Mutating a minibinder against a bacterial DUF4209 domain-containing protein

Target, the DUF4209 domain-containing protein: MDINKYIDEIILHSHFWNWAPDWQVVKEVYEAFPNSYSVLSPFAYSYLEELIRSITSEYGIEILNKDGTPQRRKVGTKLIELAIEENKHKSQELLTLLEELKLYFLTSKITDNGNNRNSVVHGYMHPKFWSDESFEKLIYDIARLSKFAGF

Starting binder: SLSDAQIRFFIGIALKVLREKIRERKPDISEGELEEALKFIEELDFKHYKENGWFLDKGEHKRLVESV

Backbone model:
């Protein structure tokens, strides 16, 4: 897999969320330090959730409680389920992709290879168990979703 | 902060997406009209970054494309 091709695809679309300069830094770090994949995975999962949120009714608005304080935003499983529900009639290709992405948000196993958002972002598993292949798959999936998350 | 050249670089990459979005809305748009629209959007995005420290967002870009 030519991961740089998919990072370039991410950069192309991430301008519209103001993430392009940060993804350019990701590209430069990975090119200089290929073993950086474990350090970059949490950042990539953060962006994945931004893209998923971007195709839901929660994007671009602040939802308030009755007392005027901000309501907690959906994350993880609740977020991907909202995205599936709100997009289930728009595109079969998008729906199929979102169903595939749900696997990232499952309850983590005792051991995993970095293909689980919860284990990576909550520190449930030491990075030595994460794989370059899991990172490359994550980049590929983010690039695929990027084409749908535009306007 | 980004230099002027870096700002132009990132905007330039995104123009590839905007070109396709404009063509989807106006399949018969002439190349001259398309390039003029893209240049207009580029200069707005550049000015916005210089004034605010970030680029026009998705909604702002969508409205610009829809106004072509």
């Amino acid at each position: 897999m030519d991961i740089n091709k998919y990072i370039d695809e991410i950069i192309l679309h991430s301008h519209f969320w103001n993430w392009a300069p940060d993804w350019q830094v990701v590209k430069e770090v990975y090119e200089a330090f290929p073993n950086s994949y474990s350090v970059l995975s949490p950042f990539a999962y953060s962006y994945l959730e931004e893209l998923i949120r971007s195709i839901t009714s929660e994007y671009g608005i602040e939802i308030l409680n009755k007392d005027g304080t901000p309501q907690r935003r959906k994350v993880g499983t609740k977020l991907i389920e909202l995205a599936i529900e709100e997009n289930k009639h728009k595109s079969q290709e998008l729906l199929t992709l979102l169903e595939e992405l749900k696997l990232y948000f499952l309850t983590s196993k005792i051991t995993d290879n970095g293909n689980n958002r919860n284990s990576v972002v909550h520190g449930y598993m030491h990075p030595k168990f994460w794989s370059d292949e899991s990172f490359e798959k994550l980049i590929y999936d983010i690039a695929r979703l990027s084409k749908f998350a535009g306007f | 902060s980004l230099s002027d050249a870096q700002i132009r670089f990132f905007i330039g990459i995104a123009l590839k997406v905007l070109r396709e979005k404009i063509r989807e809305r106006k399949p018969d748009i002439s190349e001259g009209e398309l390039e003029e629209a893209l240049k207009f959007i580029e200069e707005l995005d550049f000015k916005h970054y210089k004034e605010n420290g970030w680029f026009l967002d998705k909604g702002e870009h969508k409205r610009l494309v829809e106004s072509v």

All structures and outcomes here come from computation, and none has been measured.

What happens with L18I and D57Y together? The pair is predicted to weaken binding greatly, and the starting binder remains the working design. L18, in the binder's first helix, lies against target F16 and F151, while D57, in a loop, only grazes F16. The variant has no reliable pose. Branching close to the backbone at 18 or a large ring at 57 might be responsible, but this round cannot separate them.

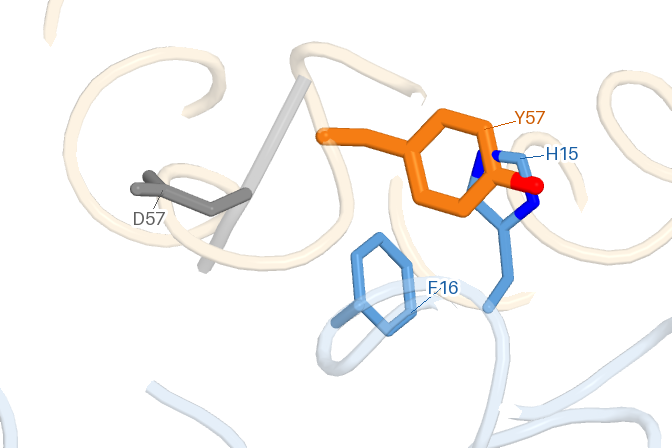
D57Y near target H15 and F16, with the variant overlaid on the earlier pose, the old side chain gray, the new one orange and target residues blue. Dashes in these pictures mark polar contacts in a single prediction; the text goes by what most predictions agree on, which may be fewer bonds.

How does K62M fare? It is disfavored by the calculation and set aside. From the binder's third helix, both lysine and methionine rest on target F151, so the contacts do not explain the difference. Methionine offers similar length without a charge, which suggests that lysine's charged tip matters.

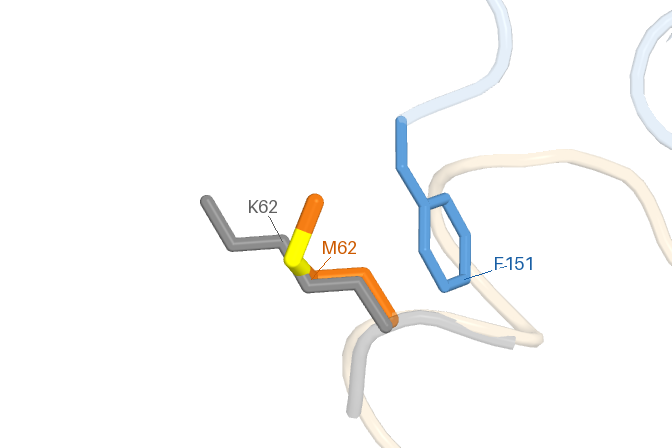
K62M beside target F151.

What do F9W and R63K do? Together they are expected to help, and both enter the working design. In the first helix, F9 only brushes target Q24, whereas the larger tryptophan packs against it. Neither residue at 63, in the third helix, keeps steady contact with the target. Binder K58 also gains a contact with target F16. The broader ring at 9 is a plausible cause, though neither mutation is tested alone.

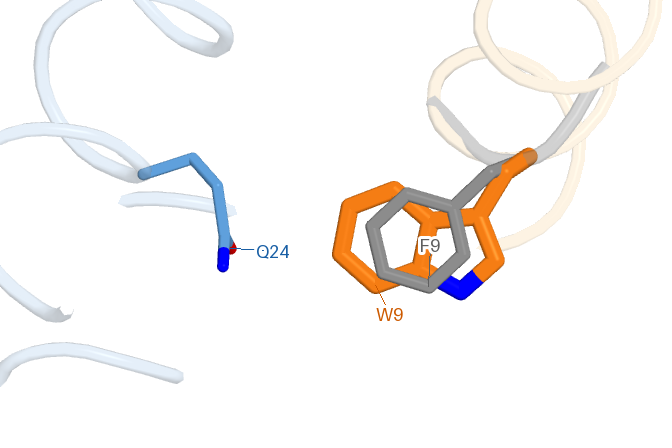
F9W beside target Q24.

What is the effect of L2Y? It is expected to hurt badly, so leucine stays. This position lies in the loop at the binder's N-terminus, and both side chains sit against target P21. Aromatic rings often stack well on proline, but the shared contact gives no account of this loss.

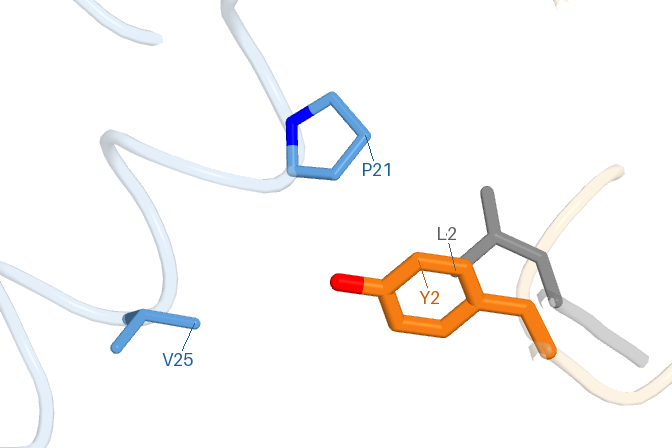
L2Y near target P21 and V25.

And L18V? This mutation is predicted to strengthen binding and is carried forward. Leucine reaches from the first helix to target F16 and F151, while the shorter valine touches only F16. Binder L2 also loses its contact with target P21. A smaller hydrophobic group may let the helix settle more comfortably, though lost contacts alone cannot explain a gain. Since valine branches like isoleucine, branching by itself is an unlikely explanation for the first round.

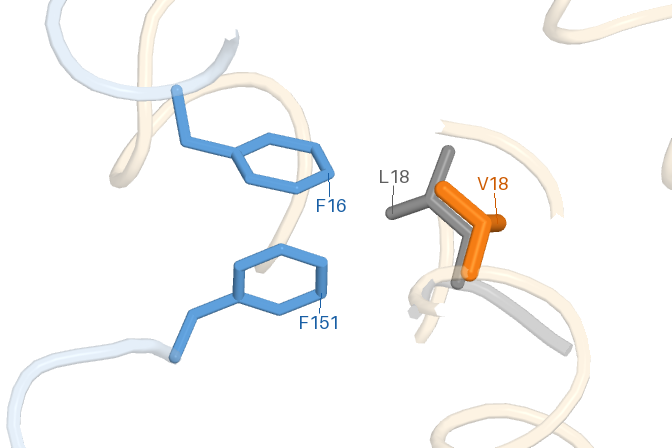
L18V near target F16 and F151.

What comes of combining K21S and V65G? The calculation strongly disfavors them, and neither is kept. K21 in the first helix and V65 in the third both press on target F151, and the variant has no dependable placement on the target. Both mutations strip away carbon that covers the ring, and glycine can also loosen a helix, so either could contribute.

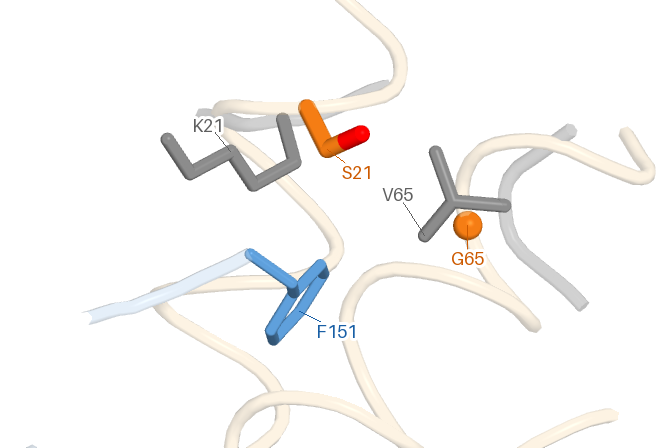
K21S and V65G around target F151, with the variant overlaid on the earlier pose.

How is W54R judged? A large weakening of binding is predicted, and the mutation is dropped. W54 sits in a binder loop and makes only glancing contact with target N18, yet with arginine no convincing complex forms. So light a contact hardly explains the result. The ring may instead support the loop, whose next residue, F55, hydrogen-bonds to target N18 through its backbone.

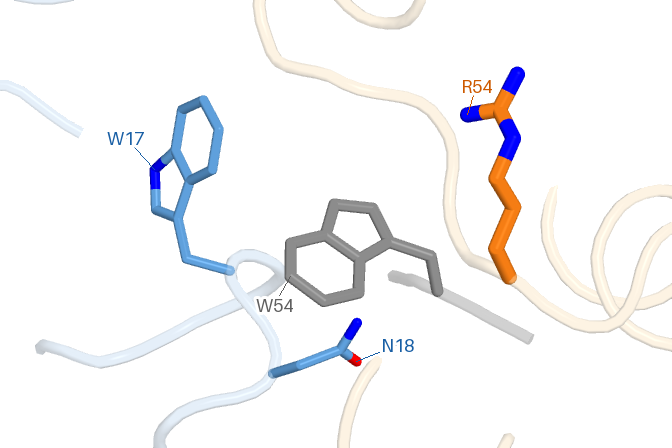
W54R near target W17 and N18.

What about F10G? It is expected to hurt severely, and the working design keeps phenylalanine. From the first helix, that ring covers target A20, P21 and Q24. With glycine, the binder's position becomes uncertain. Removing the side chain probably leaves this patch uncovered and may make the helix less stable.

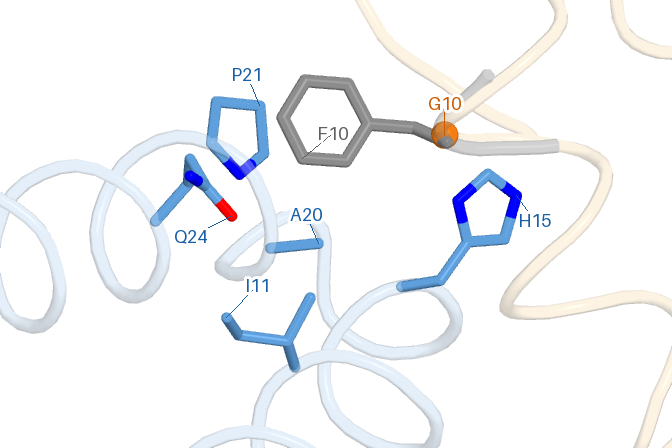
F10G near target I11, H15, A20, P21 and Q24, with the variant overlaid on the earlier pose.

Where do D57E and K58E lead? They are heavily disfavored by the calculation and are discarded, the variant lacking a reliable pose. Loop residue D57 only skims target F16 and N18. K58, in the third helix, packs against target F16, W17 and G150, shares a backbone hydrogen bond with F16, and hydrogen-bonds to the backbone of target S54 and A149. Glutamate cannot donate hydrogen bonds to backbone carbonyls as lysine can, so the charge reversal is the likelier cause, although it is not isolated.

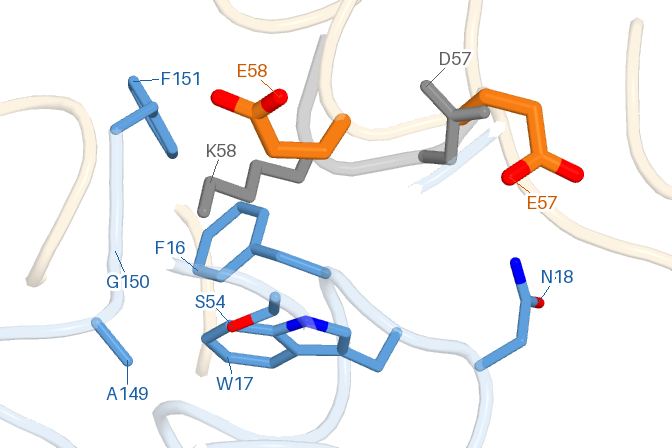
D57E and K58E near target F16, W17, N18, S54, A149, G150 and F151, with the variant overlaid on the earlier pose.

What does K62S do? It is predicted to weaken binding sharply, so lysine remains. The long side chain lies on target F151, and with serine no trustworthy pose emerges. Taken with the milder loss for methionine, this suggests that the position benefits both from reach and from a positive charge.

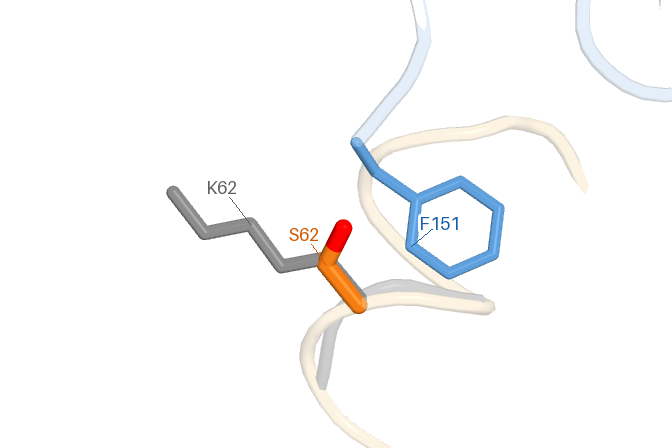
K62S beside target F151, with the variant overlaid on the earlier pose.

How do W9T and K21L fare together? These first-helix mutations are expected to hurt a great deal and are not adopted. W9 rests on target Q24 and K21 on target F151, while the variant finds no settled position. Threonine gives up the broad ring, and leucine gives up lysine's length and charge. Their separate effects are unknown.

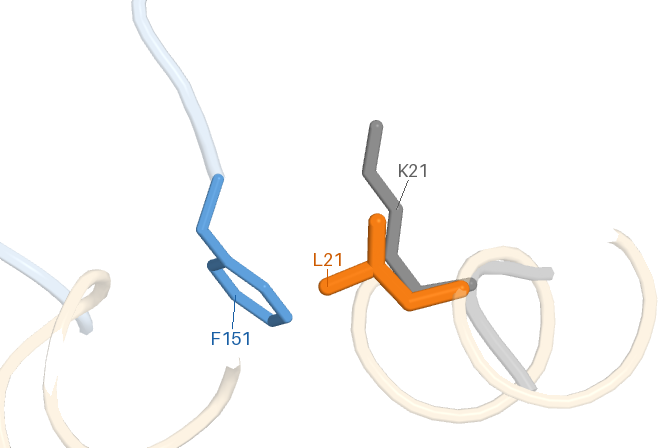
K21L beside target F151, with the variant overlaid on the earlier pose.

What follows from A14M? The calculation disfavors it by a wide margin, and alanine stays. Both residues contact target H15 and F16 from the first helix, so methionine gains no new partner. Alanine's methyl group already reaches these rings, and a longer side chain probably crowds them.

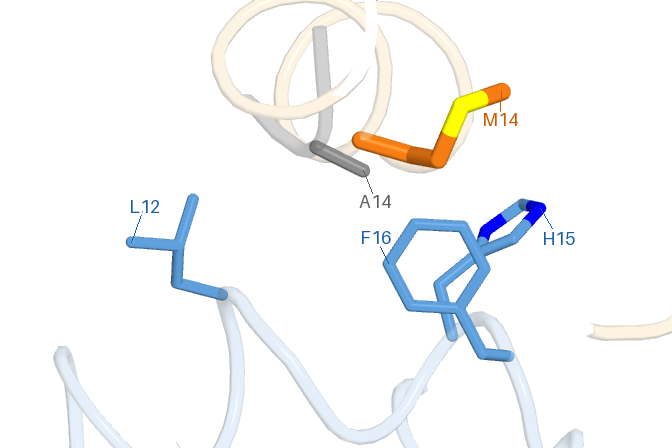
A14M near target L12, H15 and F16.

What is the outcome of H61M with V65A? Predicted binding is much weaker, and the working design is unchanged. Both positions are in the third helix, where M61 still meets target F16 and F151 and A65 still meets F151. Elsewhere, binder L2 regains target P21, but binder K58 loses its packing on F16 and its hydrogen bond to the backbone of target S54. Replacing a ring and shrinking a neighbor may shift the helix enough to disturb K58.

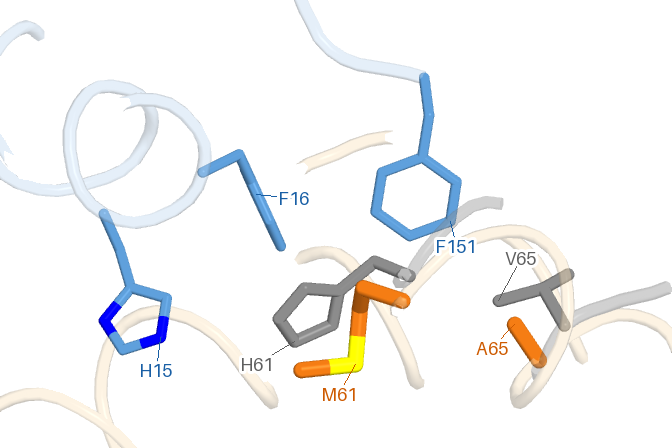
H61M and V65A near target H15, F16 and F151.

What happens with W54F and G59F? The pair is favored by the calculation and joins the working design. In the loop, F54 grazes target N18 just as tryptophan does. In the third helix, G59 has no steady partner, whereas F59 packs against target Y59. This aromatic contact could explain the gain, as could replacing glycine in a helix, but the credit belongs to the pair.

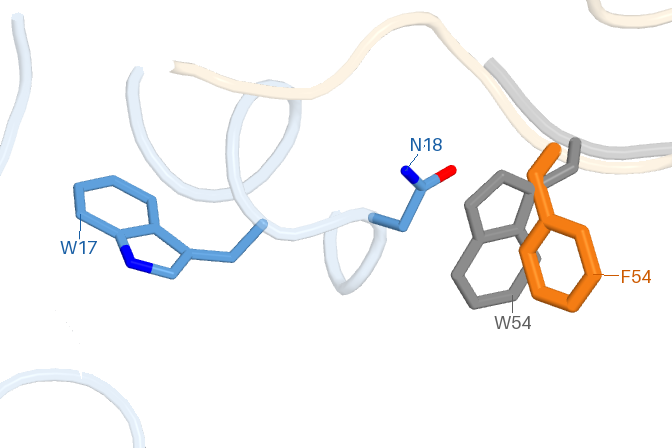
W54F near target W17 and N18.

How about F10M and F54Q? They are expected to hurt substantially, so both phenylalanines stay. M10 keeps target A20 and P21 but loses Q24, and Q54 still only brushes target N18. Binder K16 also loses target L12, and binder K58 stops packing on target S54 and G150. Neither mutation is isolated, but the result agrees with F10G and W54R in suggesting a preference for rings at both positions.

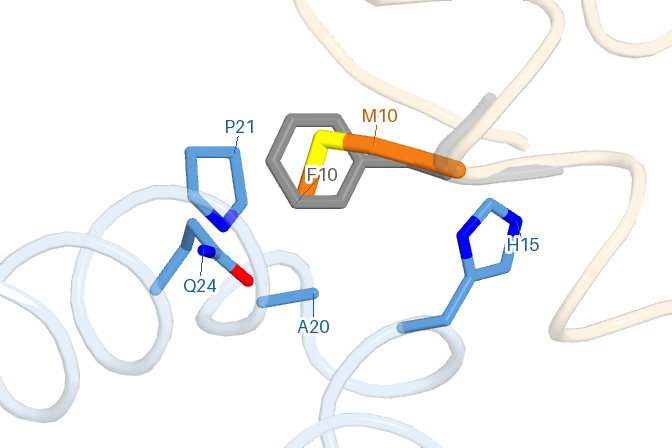
F10M near target H15, A20, P21 and Q24.

What does A14M do in the current working design? It is again predicted to weaken binding greatly and is rejected. Alanine sits against target H15 and F16, and this time the methionine variant has no reliable pose at all. Both tests point to a space too tight for a long side chain.

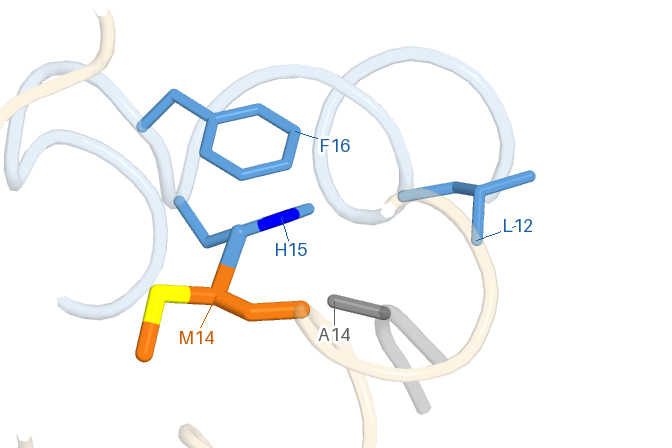
A14M near target L12, H15 and F16.

Which design is best overall? It carries F9W, L18V, W54F, G59F and R63K, is strongly favored over the starting binder by the calculation, and has a confidently predicted interface.

Final binder: SLSDAQIRWFIGIALKVVREKIRERKPDISEGELEEALKFIEELDFKHYKENGFFLDKFEHKKLVESV

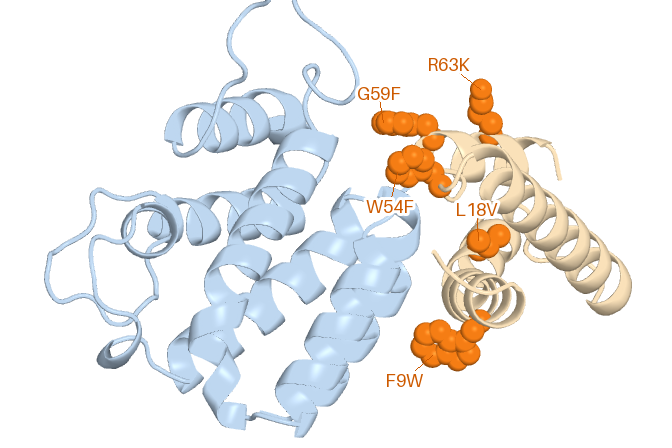
The final complex, with the target pale blue, the binder pale orange and side chains that differ from the start as orange spheres.

What does this target want from a binder? The predictions favor close packing around target F16 and F151. In the first helix, that means a small alanine at 14, valine over leucine at 18, and keeping K21 against F151. In the third, it means keeping H61, V65 and a long, charged K62. Binder K58 appears central, packing along target F16 and W17 while hydrogen-bonding to the backbone of target S54 and A149. Binder V17, D45 and F55 also contact the target, at L12, H15 and N18 respectively, but are never varied.

The predictions also favor aromatic binder residues at 10, over target A20, P21 and Q24, and in the loop at 54. W9 against target Q24 and F59 against target Y59 look useful, though each is introduced with another mutation. The calculation argues against a long side chain at 14, tyrosine at 2, glycine at 10, arginine at 54, methionine or serine at 62, trimming the side chains at 21 and 65 together and, probably, a negative charge at 58.